The target is a TfoX/Sxy family protein from Hyphomicrobiales.

Target sequence: MAGGTFDPDVLIDLFQPFARVTTRRMFSGFAVYREGIVVALALRDTIYLRCDGETASAFEAEGLLPFTYRTQTGERSLGSYRRMPDICFDDEDALVVWARRAWEAALRTPTKTRKRRTKPA

Starting binder sequence: SREDDLGYIVLDMLVEEFGIDAPPAFKESPAYREIAEEAAEAFIEALDEHLEEEETERLERRIARRARRALRAFRAQ

Structures and binding effects alike are predictions rather than measurements, and may be mistaken.

Problem 1. With the starting binder as the reference, what does the swap M13K in helix 1 do?

Solution. It is predicted to diminish binding. Met13 lies against the target's Ser28, Leu43 and Arg44, and lysine loses the contact with Leu43. A positive charge probably fits poorly between a hydrophobic leucine and an arginine.

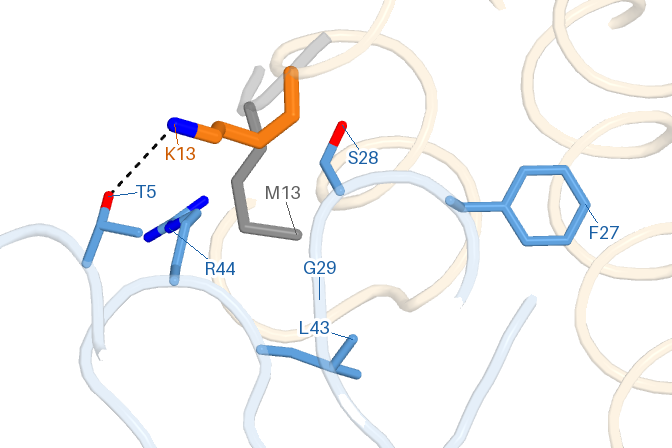
M13K near target Ser28, Leu43 and Arg44, with the old side chain gray, the new one orange and target residues blue. Here and below, any dashes link polar atoms that lie close in one sampled model; some don't hold up in repeat predictions, and the text doesn't count them.

Problem 2. How does R33Q, in helix 3, affect the complex?

Solution. Predicted binding is about the same, so the reference stands. Arg33 has no consistent partner on the target, and glutamine only grazes target Arg70, suggesting that little depends on this position.

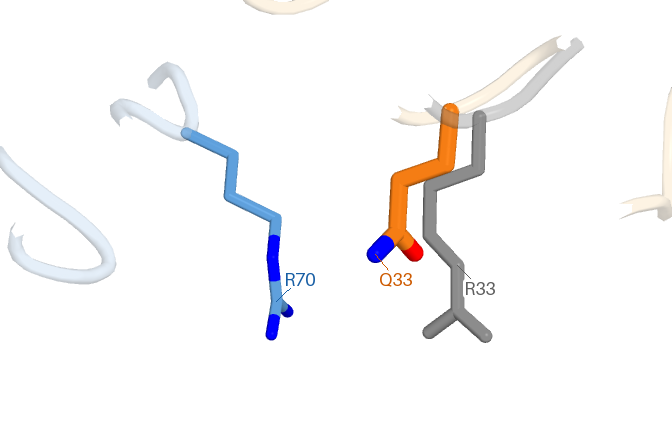
R33Q beside target Arg70.

Problem 3. This trial combines F43A and L47I in helix 3. What follows?

Solution. The modelled interface deteriorates. Phe43 touches the target's Met26, Phe27, Leu41 and Leu43, whereas alanine reaches only Phe27. Ile47 keeps leucine's contacts with target Met26, Leu41 and Tyr81 and adds Phe67 and Leu78, but the binder shifts, and its Leu6 and Met13 lose contacts. Removing the ring from a hydrophobic patch is a plausible cause, though neither swap is tested alone.

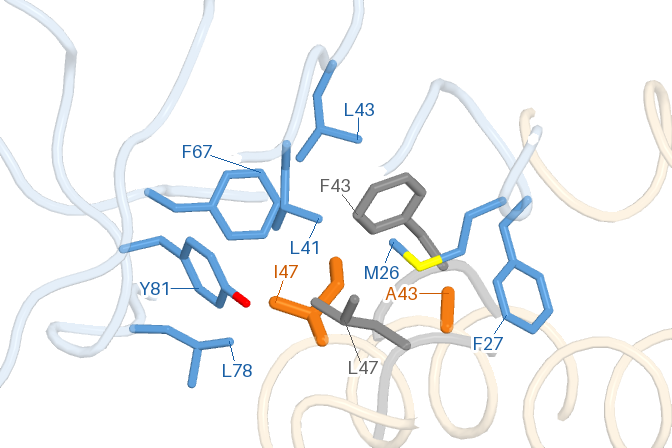
F43A and L47I among target Met26, Phe27, Leu41, Leu43 and Tyr81.

Problem 4. What happens when M13W puts a large aromatic side chain on helix 1?

Solution. The modelled interaction gets weaker. Tryptophan keeps target Ser28 but trades Leu43 and Arg44 for Arg25 and Phe27. The binder's Leu14 also leaves Phe27, and its Glu17 loses a hydrogen bond to Ser28. Both replacements for Met13 give up target Leu43, so a slim, flexible, nonpolar chain seems to suit this site.

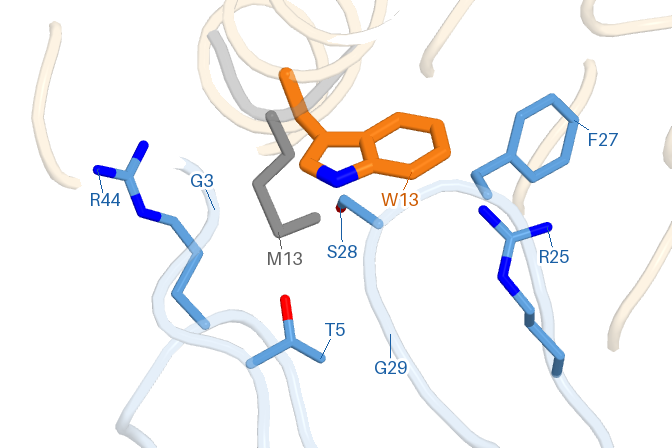
M13W near target Arg25, Phe27, Ser28 and Arg44.

Problem 5. How does the binder fare with L6I in helix 1 and L47Q in helix 3?

Solution. The pair is predicted to destabilize the complex greatly. Leu6 rests on target Phe67 and Tyr69 and shares a backbone hydrogen bond with Thr68. Isoleucine loses these and merely brushes target Leu43 and Leu78. Gln47 loses target Tyr81 and places a polar amide against Met26 and Leu41. Either disturbance of hydrophobic packing could be costly.

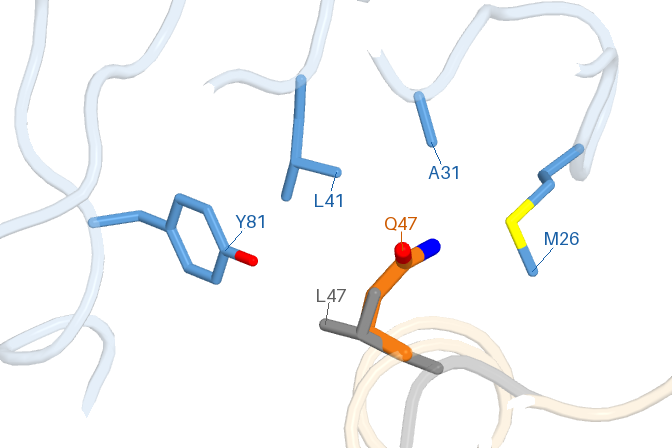
L47Q among target Met26, Ala31, Leu41 and Tyr81.

Problem 6. What is the effect of D12E in helix 1 together with D48Q in helix 3?

Solution. The modelled interface holds steady. Before and after, binder position 12 only skims target Arg44, as position 48 does target Lys112. A salt bridge appears between the binder's Glu49 and that lysine, without evident benefit.

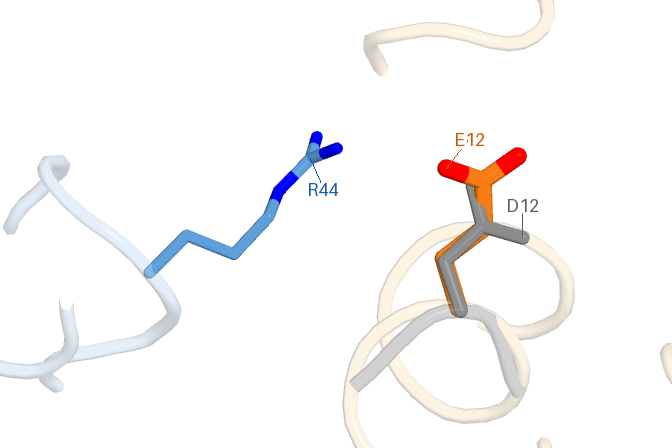
D12E beside target Arg44.

Problem 7. L14E introduces a negative charge into helix 1. How does the interaction respond?

Solution. Its predicted strength hardly changes, and the swap is not kept. Like leucine, Glu14 contacts target Phe27, and it adds hydrogen bonds to the side chain and backbone of Ser28. Losses elsewhere may offset this, including the hydrogen bonds from binder Glu17 to target Ser28 and from binder His50 to target Lys112.

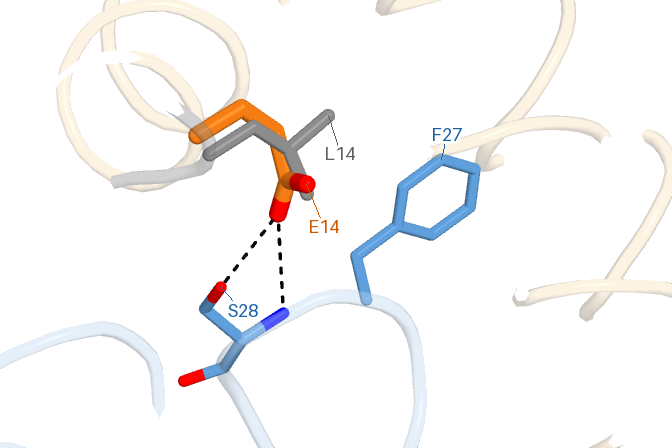
L14E beside target Phe27 and Ser28.

Problem 8. What comes of pairing L6V in helix 1 with E49N in helix 3?

Solution. Together they are predicted to diminish binding. Valine retains leucine's contacts with target Phe67, Thr68 and Tyr69, while position 49 stays in marginal contact with basic target residues but loses its complementary charge. Binder His50 loses its bond to target Lys112, yet that also happens in the neutral trial 7, so the contacts offer no clear explanation.

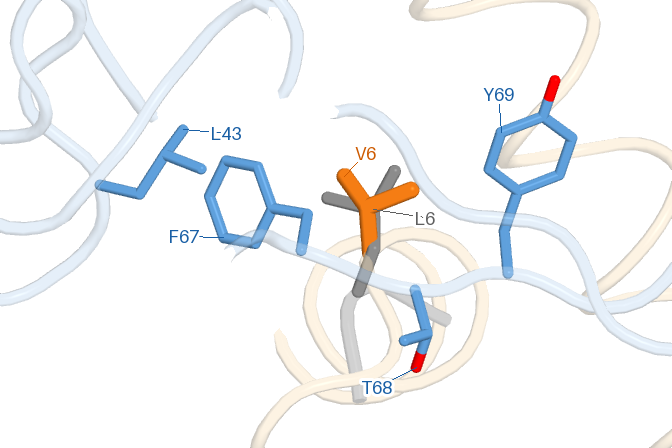
L6V near target Leu43, Phe67, Thr68 and Tyr69.

Problem 9. Suppose D12Y in helix 1 accompanies E52D in the loop before helix 4. What results?

Solution. The predicted stability of the complex stays level. Tyr12 leans on target Arg44 more fully than aspartate does, and Asp52, like the glutamate it replaces, has only a glancing contact with target Arg24. Both positions appear peripheral.

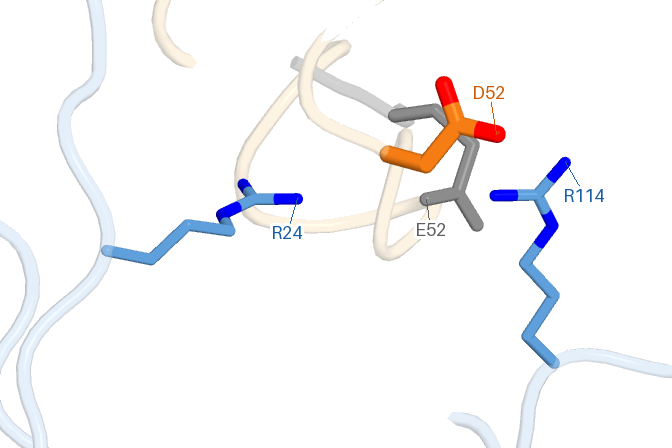
E52D near target Arg24 and Arg114.

Problem 10. What do L47P in helix 3 and E52A in the following loop do?

Solution. They are predicted to destabilize the complex. Pro47 keeps target Met26 and Leu41 and picks up Ala31 and Val38, but loses Tyr81. Ala52 gives up a faint contact with target Arg24. Proline is the likelier cause, since it lacks leucine's reach and tends to distort helices, but the trial does not separate the two.

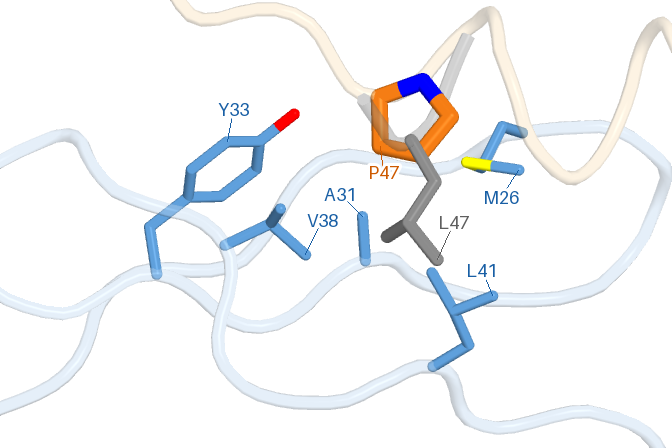
L47P near target Met26, Ala31, Val38 and Leu41, with the old binder laid onto the new pose.

Problem 11. How does E53P, near the start of helix 4, turn out?

Solution. The modelled interaction is essentially unchanged. Glu53 scarcely reaches target Arg25, and proline makes no lasting contact. Proline is often tolerated in the first turn of a helix, which may apply here.

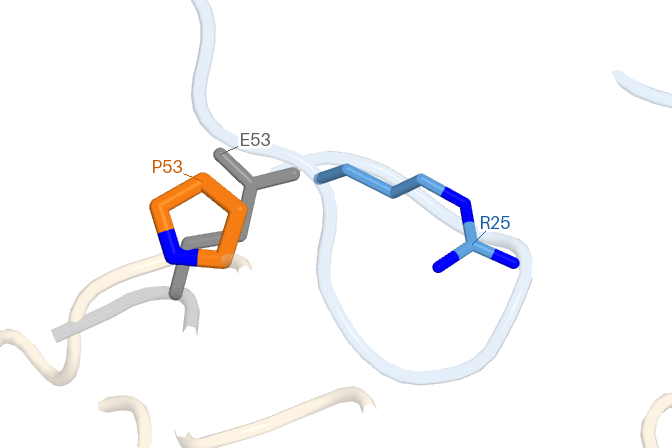
E53P near target Arg25.

Problem 12. This trial joins A46S in helix 3 with E60L in helix 4. What is the outcome?

Solution. The modelled interface deteriorates sharply. Both positions still touch target Phe27, but Leu60 cannot make glutamate's hydrogen bond to its backbone, and binder Leu14 loses contact with it. A polar serine beside the ring or a branched leucine crowding it might disturb the fit. The lost hydrogen bond need not be the cause.

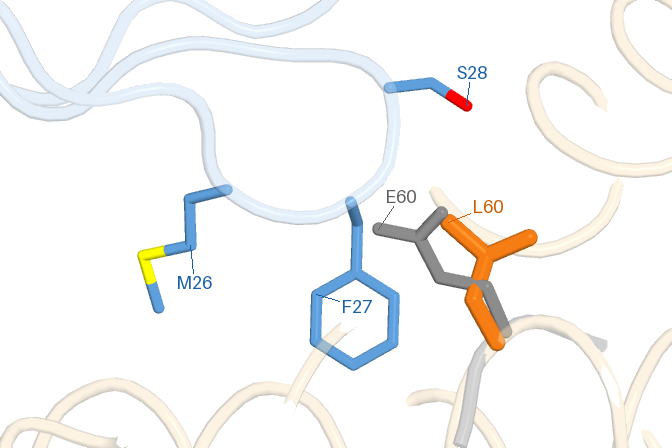
E60L near target Met26, Phe27 and Ser28.

Problem 13. E17D shortens an acidic side chain in helix 1. Does it matter?

Solution. Predicted binding barely moves. Aspartate preserves the hydrogen bond to target Ser28 and drops the salt bridge with Arg25. That bridge seems dispensable, as surface charge pairs often are when water competes for both partners.

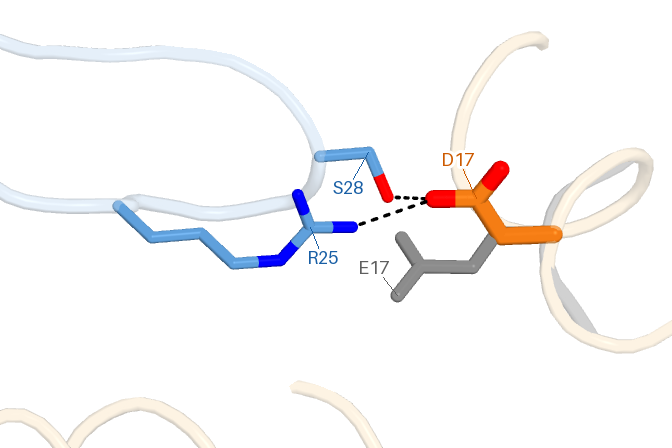
E17D beside target Arg25 and Ser28.

Problem 14. What does L47F, in helix 3, do on its own?

Solution. It is predicted to diminish binding severely. Leu47 nestles among target Met26, Leu41 and Tyr81, but with phenylalanine the binder cannot be placed reliably, so its new contacts are unknown. The rigid ring may be too large for this pocket.

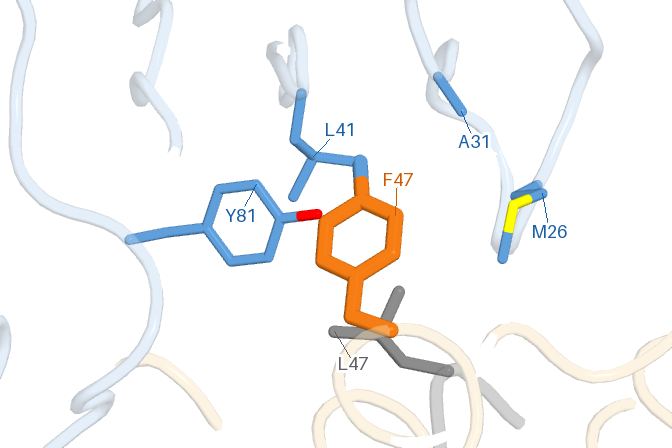
L47F with target Met26, Ala31, Leu41 and Tyr81.

Problem 15. How does the complex respond to L59E and R75L, both in helix 4?

Solution. The modelled interaction gets much weaker, and no trustworthy arrangement of the two proteins emerges. In the reference, Leu59 presses against target Phe27, while Arg75 has no regular target partner. A charge beside the ring is the more obvious suspect, though an effect of R75L on the binder's fold cannot be excluded.

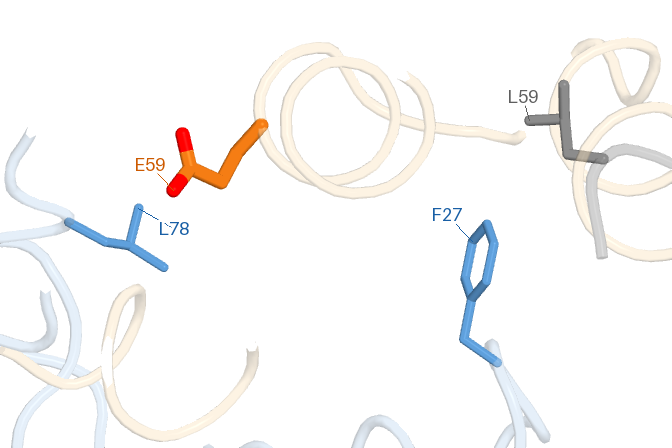
L59E near target Phe27 and Leu78, with the variant laid onto the earlier design's pose.

Problem 16. What does H50E change, in the loop after helix 3?

Solution. The modelled interface improves, and this variant becomes the reference. His50 hydrogen-bonds to the backbone of target Lys112 and lies against Arg114. Glu50 instead bonds to target Thr111, and binder Glu49 gains a backbone hydrogen bond to target Thr113. An acidic residue plausibly suits this stretch of the target, which is rich in lysine and arginine.

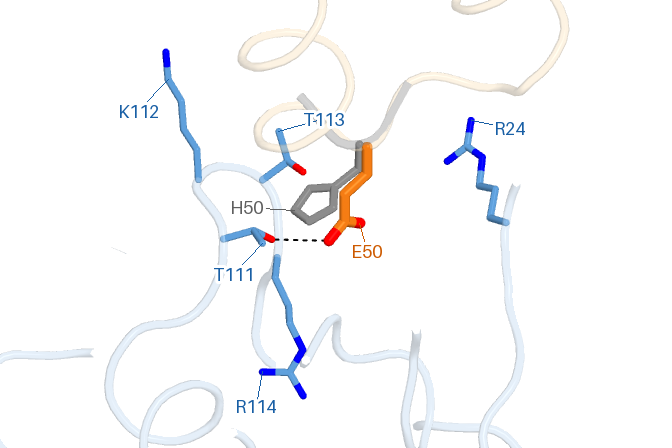
H50E near target Thr111, Lys112, Thr113 and Arg114.

Problem 17. With Glu50 in place, what is the effect of E60S in helix 4?

Solution. It is predicted to boost binding and is carried forward. Serine gives up glutamate's hydrogen bond to the backbone of target Phe27 and touches that residue only lightly. Meanwhile binder Ala46 regains contact with Phe27, and binder Asp4 forms backbone hydrogen bonds with target Thr68. A small side chain may let the binder settle better, which would also fit the result with leucine in trial 12.

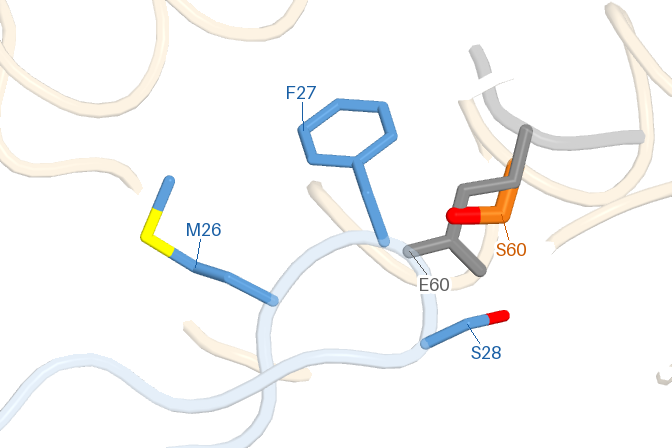
E60S near target Met26, Phe27 and Ser28.

Problem 18. The reference now carries H50E and E60S. What happens on adding D4Y in the opening loop and L14E in helix 1?

Solution. The pair is predicted to stabilize the complex, and both swaps enter the reference. Tyr4 keeps a backbone hydrogen bond with target Thr68 and adds nonpolar contact with Leu65. Glu14 stays against target Phe27 and hydrogen-bonds to the side chain and backbone of Ser28, while binder Met13 gains target Gly29. This trial alone cannot divide the credit.

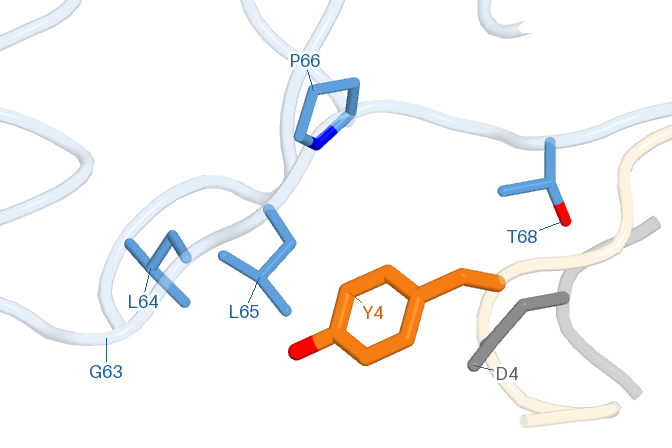
D4Y near target Leu65, Pro66 and Thr68.

Problem 19. E14L restores leucine in helix 1 while keeping Tyr4. How does it compare?

Solution. The modelled interaction gets weaker, so Glu14 stays. Leucine still meets target Phe27 but cannot form glutamate's hydrogen bonds to Ser28, and binder Asp12 loses a salt bridge with target Arg44. Glu14 thus contributes here, probably through those bonds. Since L14E is neutral in trial 7, its value appears to depend on the other swaps present.

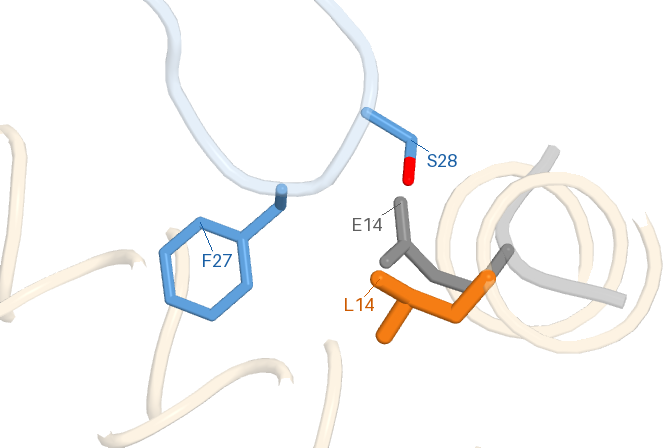
E14L beside target Phe27 and Ser28.

The best design overall comes from trial 18 and carries D4Y, L14E, H50E and E60S. It is predicted to bind far better than the starting binder, with a confidently modelled interface.

Final binder sequence: SREYDLGYIVLDMEVEEFGIDAPPAFKESPAYREIAEEAAEAFIEALDEELEEEETERLSRRIARRARRALRAFRAQ

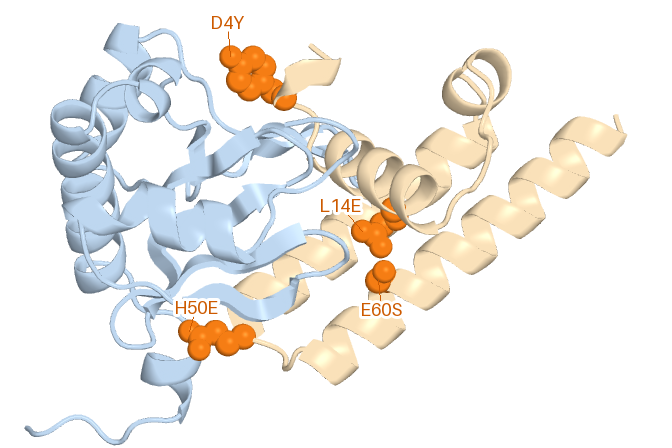
The final complex, with the target pale blue, the binder pale orange and the side chains that differ from the start as orange spheres.

The predictions favor a binder with a closely fitted hydrophobic center. Its Phe43 and Leu47 together cover target Met26, Phe27, Leu41, Leu43 and Tyr81, with Leu6 on target Phe67, Met13 reaching target Leu43, and Leu59 against target Phe27. Around that center, they favor a small serine at binder position 60, glutamate at 50 facing target Thr111 and its basic neighbors, and, alongside the other retained swaps, glutamate at 14 bonding to target Ser28. Tyrosine at 4 fits against target Leu65, although its separate contribution is untested. Binder positions 12, 17, 33, 48, 52 and 53 appear more forgiving.

The predictions argue most directly against lysine or tryptophan at binder position 13 and phenylalanine at 47. On the less certain evidence of paired swaps, they also favor keeping leucine at 6 and the ring at 43, and avoiding a polar residue or proline at 47, a charge at 59, and serine at 46 combined with leucine at 60.